The target was an alpha-glucosidase from Pseudomonadota, possibly a single domain of the enzyme: MRILGMLKADAASEAGAPPSAELMQRWAEMAAFTPVMRTHEGNRPRENLQIDTDAIVLAHFARMTRIYCSLAPYVRTLSAEAASRGTPVQRPLFLHFEADPQSYAVQDQYLYGPDLLVAPVHAAGATQWSVYLPAGATWTHWWTGMSYSGGERVQVPAPLGSPPVFTRAQSPFTALFEATARL

The starting design was a 66-residue minibinder: SESILSFYVRVHPLFAWFRAAVRANPEDIDEFIRRLRRFLEHAPDPTRRRLAEFMLREAERRRRRS

Predicted complex (target, then binder):
Amino acid sequence: MRILGMLKADAASEAGAPPSAELMQRWAEMAAFTPVMRTHEGNRPRENLQIDTDAIVLAHFARMTRIYCSLAPYVRTLSAEAASRGTPVQRPLFLHFEADPQSYAVQDQYLYGPDLLVAPVHAAGATQWSVYLPAGATWTHWWTGMSYSGGERVQVPAPLGSPPVFTRAQSPFTALFEATARL
Amino acid sequence: SESILSFYVRVHPLFAWFRAAVRANPEDIDEFIRRLRRFLEHAPDPTRRRLAEFMLREAERRRRRS
């Protein structure tokens, strides 16, 4: 338990700066695809925000919250799997794609259950993002519906509001994911 | 300096895997150790390497006690 606290302390000492509006929005995009949605600090941006910046950040957060809540039927199956088999809800790529050695090398992407690949944007100013799609599955870009064979790195549009997320072909949750993408 | 978002993205899935492995099923500890050693062979960044080395030491201690 304490190891995560130690690693967070190390990262916080290096990170330093208060969060920007962009960071808060990108954090919300990642948090929508985690089992417990939390803000970056869960604290006082409302006390110090500019009115127009607050409205944009709040609207973005509200939309990410709707996406988060919409995924509940999928997340319930992941929670049940975690309870019965010990499989984590958020997973390293190699947990499912070990035959692709790139699954051990990619550092900034994760699986949210077996059917969602999430590649959060973590560089300021980015509006496109490079994503590695593991071999052994066909992937659909969440926002555009474009299909990709696995085993390649692709560039996708990733403006604020469109975090890079891919669905696995033939998921039993495809209809849920399509409905969520329209939120 | 590294952003807190970048740190979380890189570290959290590995730690979630560790927490699940130590909590749910001790028969999986050998598989956890095997995959963690393979992860270390792929030259992770220094932060993830430190986490993986800690996790490996803890998993090996647990296996010895079972």

The site included a helical target surface around L23, W27 and M30, a largely nonpolar patch of P88, P92, F94 and L95, and nearby E98, Y104 and Q107. The binder's first helix spanned the first two regions, while its second faced E98 and Y104. All structures and effects described here are computed predictions, untested by experiment.

The first variant changed F to E at position 7, and predicted binding stayed about level. The ring had touched target L7, K8 and A11, whereas the glutamate sat near the like charge of target D10. Binder I4 gained contact with target E14. The ring seemed dispensable, and the starting design remained the current lead.

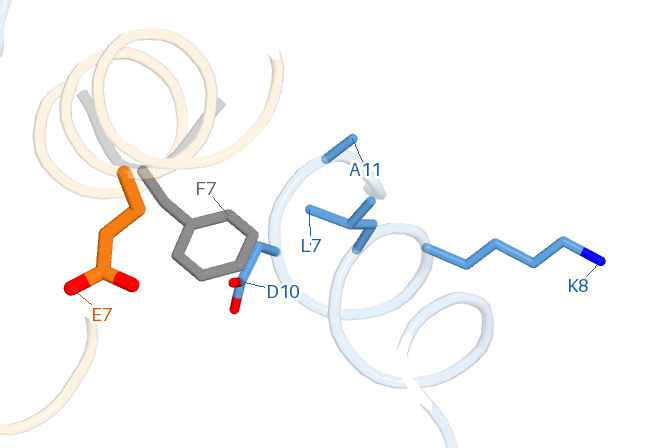
F to E at position 7 near target L7, K8, D10 and A11, with the old side chain gray, the new one orange and target residues blue. The close-ups each come from a single predicted structure, whose polar contacts are dashed; a bond that most other predictions lack is treated as absent in the text.

The predicted effect of R to F at position 35, in the second helix, was strongly detrimental. The arginine had rested against target F94 and formed a salt bridge with target E98. Phenylalanine cannot pair with a carboxylate, which may explain why the variant could not be placed reliably.

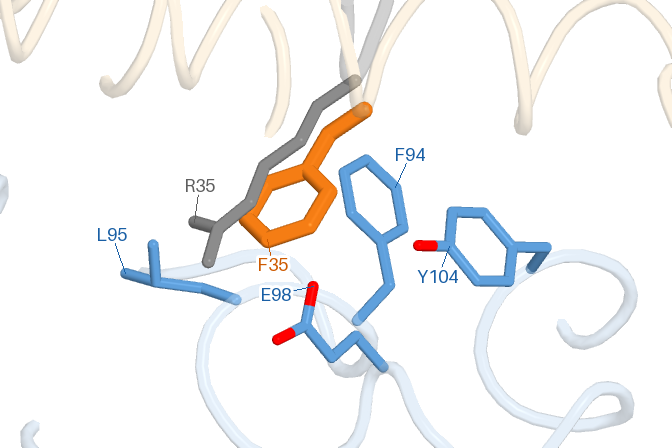
R to F at position 35, with target F94, L95, E98 and Y104.

With W to Y at position 17, predicted binding went up. Both rings touched target P88, P92, F94 and L95, so the smaller one perhaps fitted this patch more comfortably. Binder R10 gained a salt bridge to target D108, while binder R38 lost its bridge to target E98. This variant became the current lead.

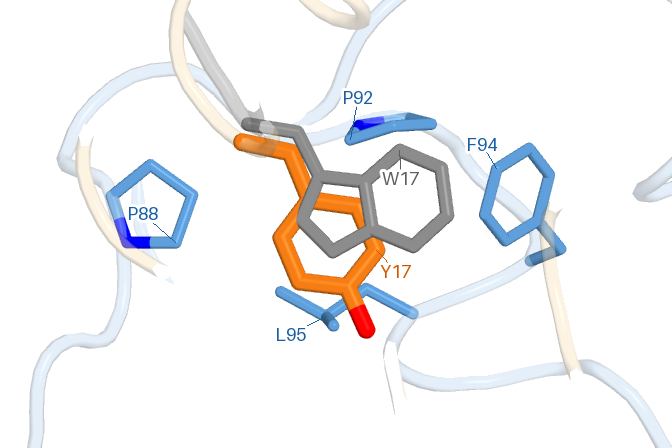
W to Y at position 17, with target P88, P92, F94 and L95.

Changing A to I at position 20 was predicted to be a large impairment. Alanine had touched target P88. Isoleucine also reached target G86, but binder F39 lost target F94. A bulky, branched side chain so close to the target loop may have disturbed the neighboring packing.

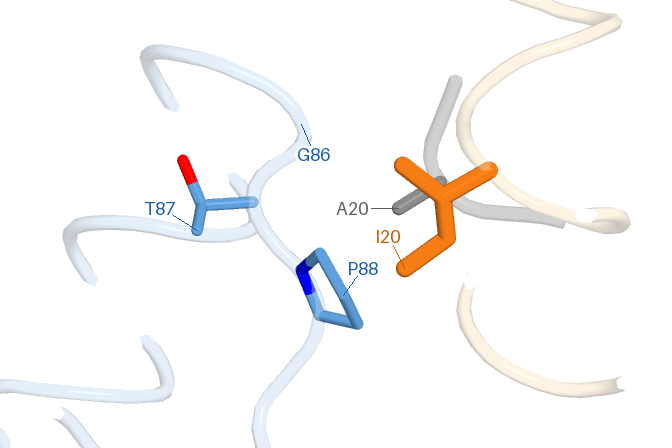
A to I at position 20, with target G86, T87 and P88.

Carrying R to K at position 34, the modelled complex appeared less stable than the current lead. Arginine had formed a salt bridge with target E98, while lysine made no lasting contact. Charge alone was apparently insufficient without arginine's reach and broad hydrogen-bonding group.

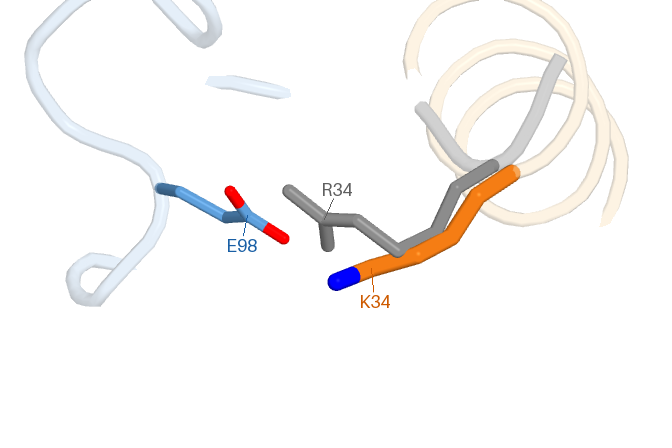
R to K at position 34, with target E98.

The predicted interaction suffered greatly from P to L at position 13. This first-helix proline had nestled against target R91, P92 and Y110. Leucine kept Y110 but traded the others for target Q109, and binder L14 lost target F94. The compact ring probably suited a space that leucine could not fill in the same way.

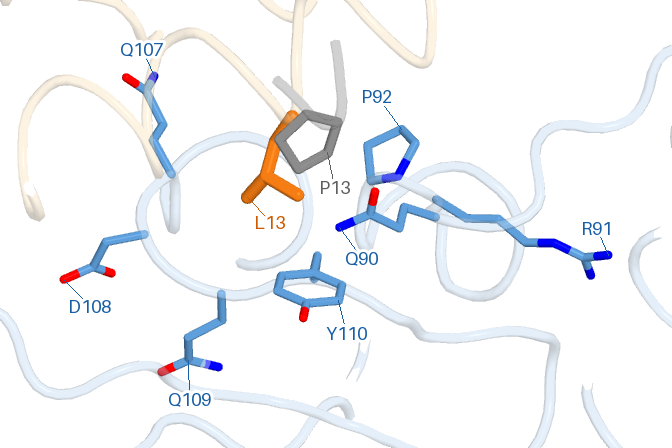
P to L at position 13, with target R91, P92, Q109 and Y110.

The next variant combined E to I at position 2, I to L at 4, V to T at 9 and A to G at 16, and predicted binding dropped. Binder I2 reached target H122, binder L4 kept target W27 but lost target A11, and binder T9 retained target D108 and P120. Binder G16 only grazed target P88. The hydrogen bond from binder H12 to target Q90 also disappeared, but no single mutation could be blamed.

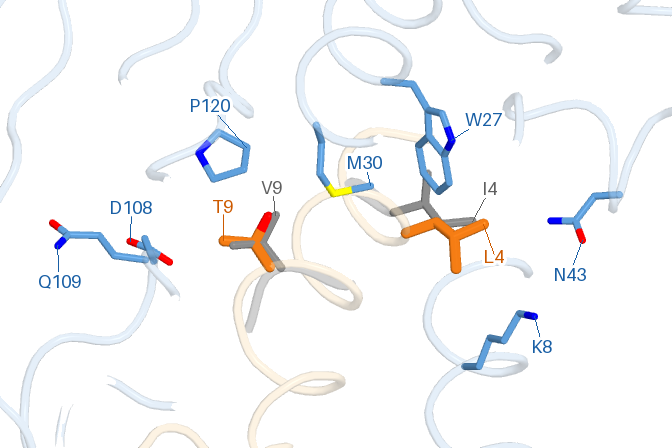
V to T at position 9 and I to L at 4, with target W27, M30, D108 and P120.

The joint effect of L to H at position 5, S to T at 6, P to G at 13 and A to L at 16 was predicted to be very detrimental. No dependable binding arrangement emerged. Binder L5 had lain against target L23, R26, W27, M30 and H122, so a polar ring there was one plausible cause. Removing the proline's packing was another, and the two could not be separated from the changes at 6 and 16.

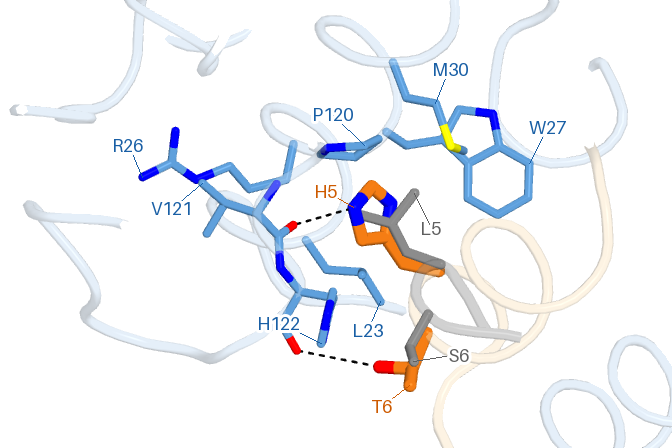
L to H at position 5 and S to T at 6, with target L23, R26, W27, M30 and H122.

With R to S at position 35, predicted binding was far below the current lead, and placement was uncertain. The arginine had touched target F94, L95 and Y104 while pairing with target E98. Together with the phenylalanine result, this suggested a need for both a long side chain and a positive tip.

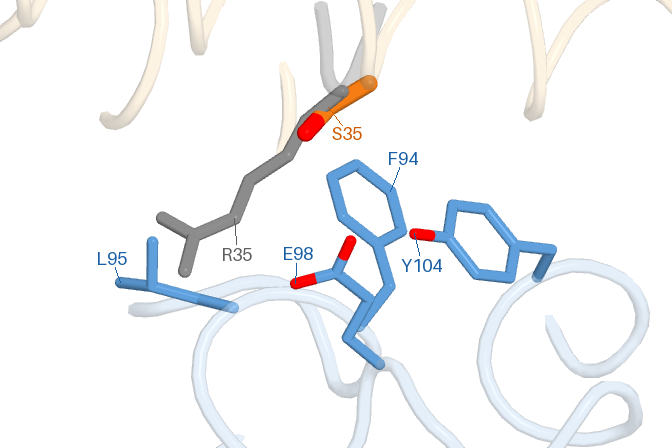
R to S at position 35, with target F94, L95, E98 and Y104.

Changing D to V at position 28, in the second helix, was a predicted improvement. Aspartate had only brushed target R85, and valine had no persistent target contact, although binder A20 now reached target G86. These contacts did little to explain the gain. V28 joined Y17 in the current lead.

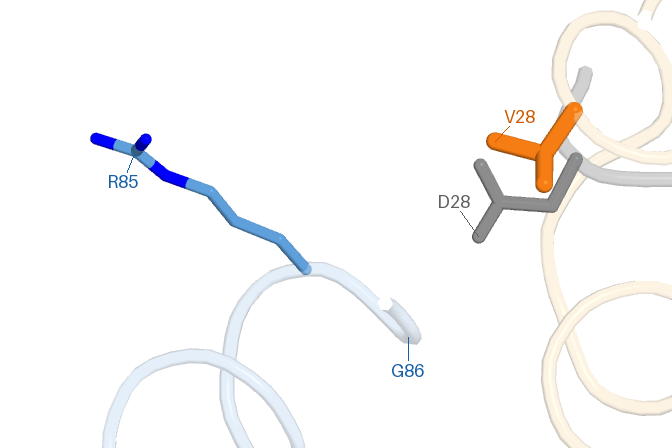
D to V at position 28, with target R85 and G86.

Carrying L to H at position 14, the modelled complex appeared much less stable. Both side chains touched target F94. The likely difference was chemical, since burying histidine's polar nitrogens is costly unless they find hydrogen-bond partners.

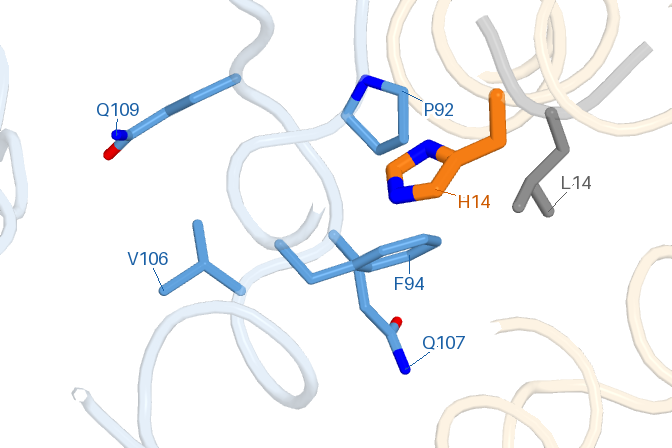
L to H at position 14, with target P92, F94 and V106.

With I to P at position 4, L to I at 5, H to E at 12 and R to E at 38, the predicted interaction benefited. Binder P4, at the start of the first helix where proline is easily accommodated, exchanged target D10, W27 and H40 for target A11 and L23. Binder I5 gained target L23 and lost target M30, keeping target R26, W27 and H122.

Binder E12 touched target L4 and gave up the hydrogen bond to target Q90, which binder Y8 now supplied. Binder E38 kept target Y104 but lost arginine's hydrogen bond to the backbone of target E98. The credit belonged to the group, and all four mutations entered the current lead.

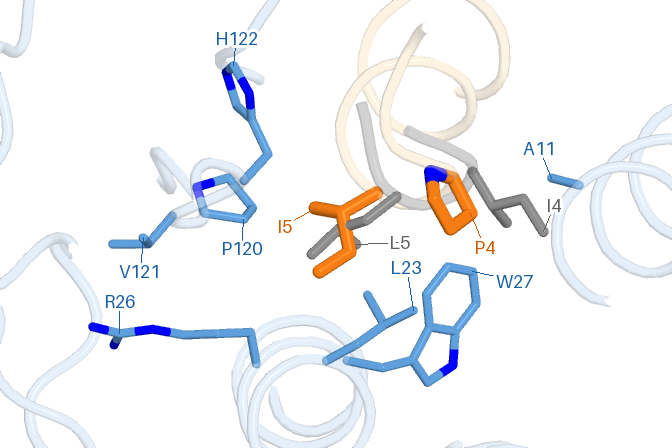
L to I at position 5 and I to P at 4, with target A11, L23, R26, W27 and H122.

When F to E at position 7 was tried in this new background, predicted binding stayed roughly level. The ring's contacts with target L4 and L7 vanished, and glutamate found no steady partner. Again these contacts seemed to contribute little, and the current lead kept F7.

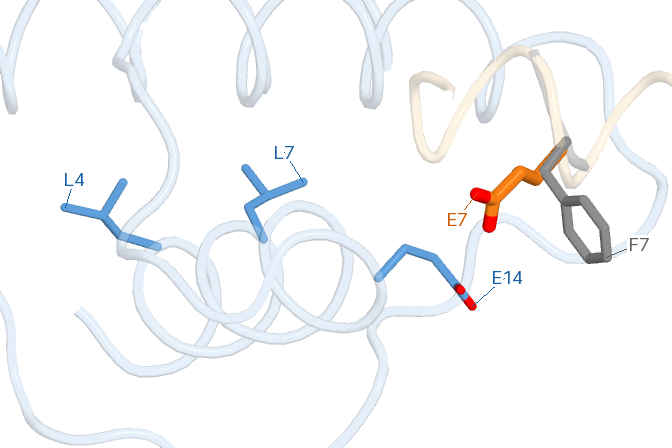
F to E at position 7, with target L4, L7 and E14.

The predicted effect of Y to I at position 17 was detrimental. Isoleucine still touched target P88, P92 and L95, but binder Y8, P13 and A20 lost target T34, Y110 and G86, respectively. A flat aromatic ring probably seated the helix against the target prolines better than a branched chain did.

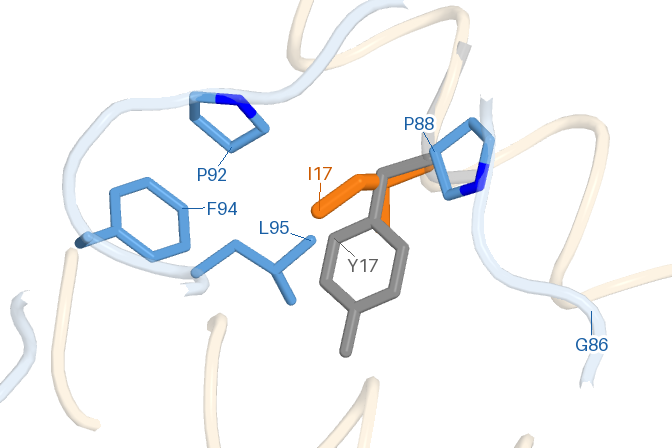
Y to I at position 17, with target G86, P88, P92 and L95.

With R to Y at position 10, predicted binding fell steeply, and the variant had no trustworthy placement. The arginine had lain against target Q107, with a hydrogen bond joining their backbones. Tyrosine could in principle make that bond too, so its rigid bulk or the loss of charge near target D108 was the likelier problem.

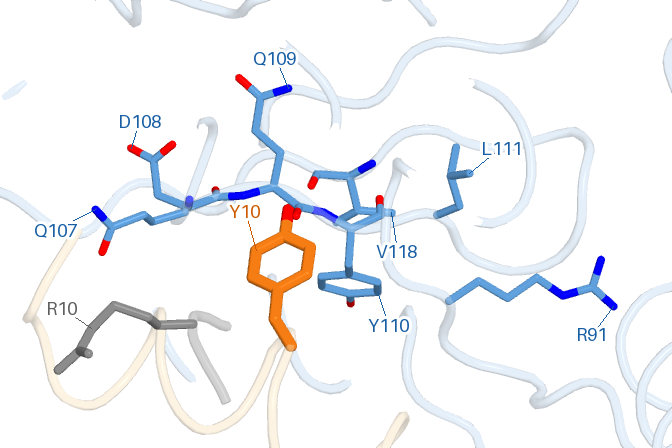
R to Y at position 10, laid onto the earlier design's pose, with target R91, Q107, D108 and Q109.

Combining Y to R at position 8, A to S at 16, H to L at 42 and T to K at 47 was predicted to be a major impairment, and the binder shifted on the target. Binder R8 kept target W27 and M30 but lost target L4, T34 and the hydrogen bond to target Q90. Binder S16 and L42 retained target Q90 and Y104, respectively, and position 47 still made no lasting contact. Losing the tyrosine was a plausible cause, though it was not tested alone.

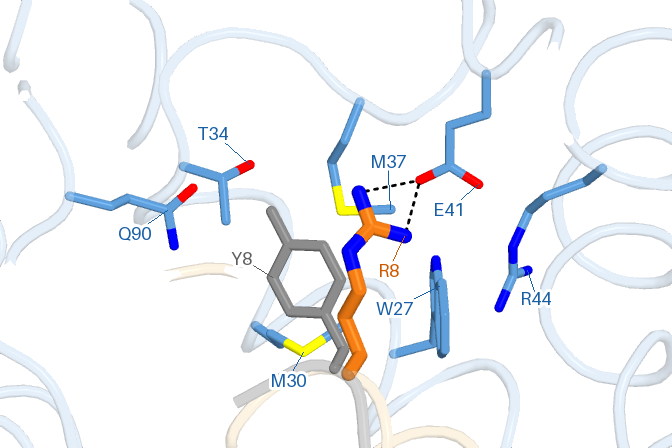
Y to R at position 8, with target W27, M30, T34 and Q90.

The best design overall carried P4, I5, E12, Y17, V28 and E38. It had a confidently modelled interface and was predicted to bind far better than the start: SESPISFYVRVEPLFAYFRAAVRANPEVIDEFIRRLREFLEHAPDPTRRRLAEFMLREAERRRRRS

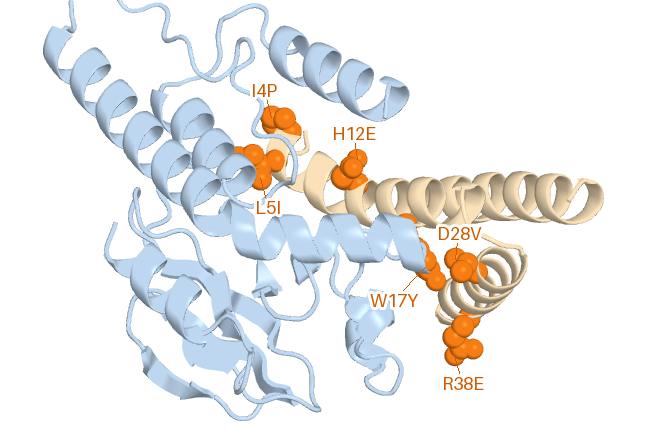
The final complex, with the target pale blue, the binder pale orange and side chains that differ from the start as orange spheres.

For this target, the predictions favored a closely fitted first helix: compact proline at binder position 13, nonpolar leucine at 14, an aromatic ring at 17, preferably tyrosine, and small alanine at 20. Arginine was preferred at binder positions 34 and 35, facing target E98, and at 10, beside target Q107. An aliphatic residue at binder position 5 near target W27 and a tyrosine at 8 reaching target Q90 also looked useful, on evidence from combined mutations only. Valine beat aspartate at position 28 for unclear reasons, and position 7 tolerated glutamate. The predictions argued against extra bulk at 13 or 20, a polar ring at 14, isoleucine at 17, and replacing the arginines at 10, 34 and 35, even with lysine in the case of 34.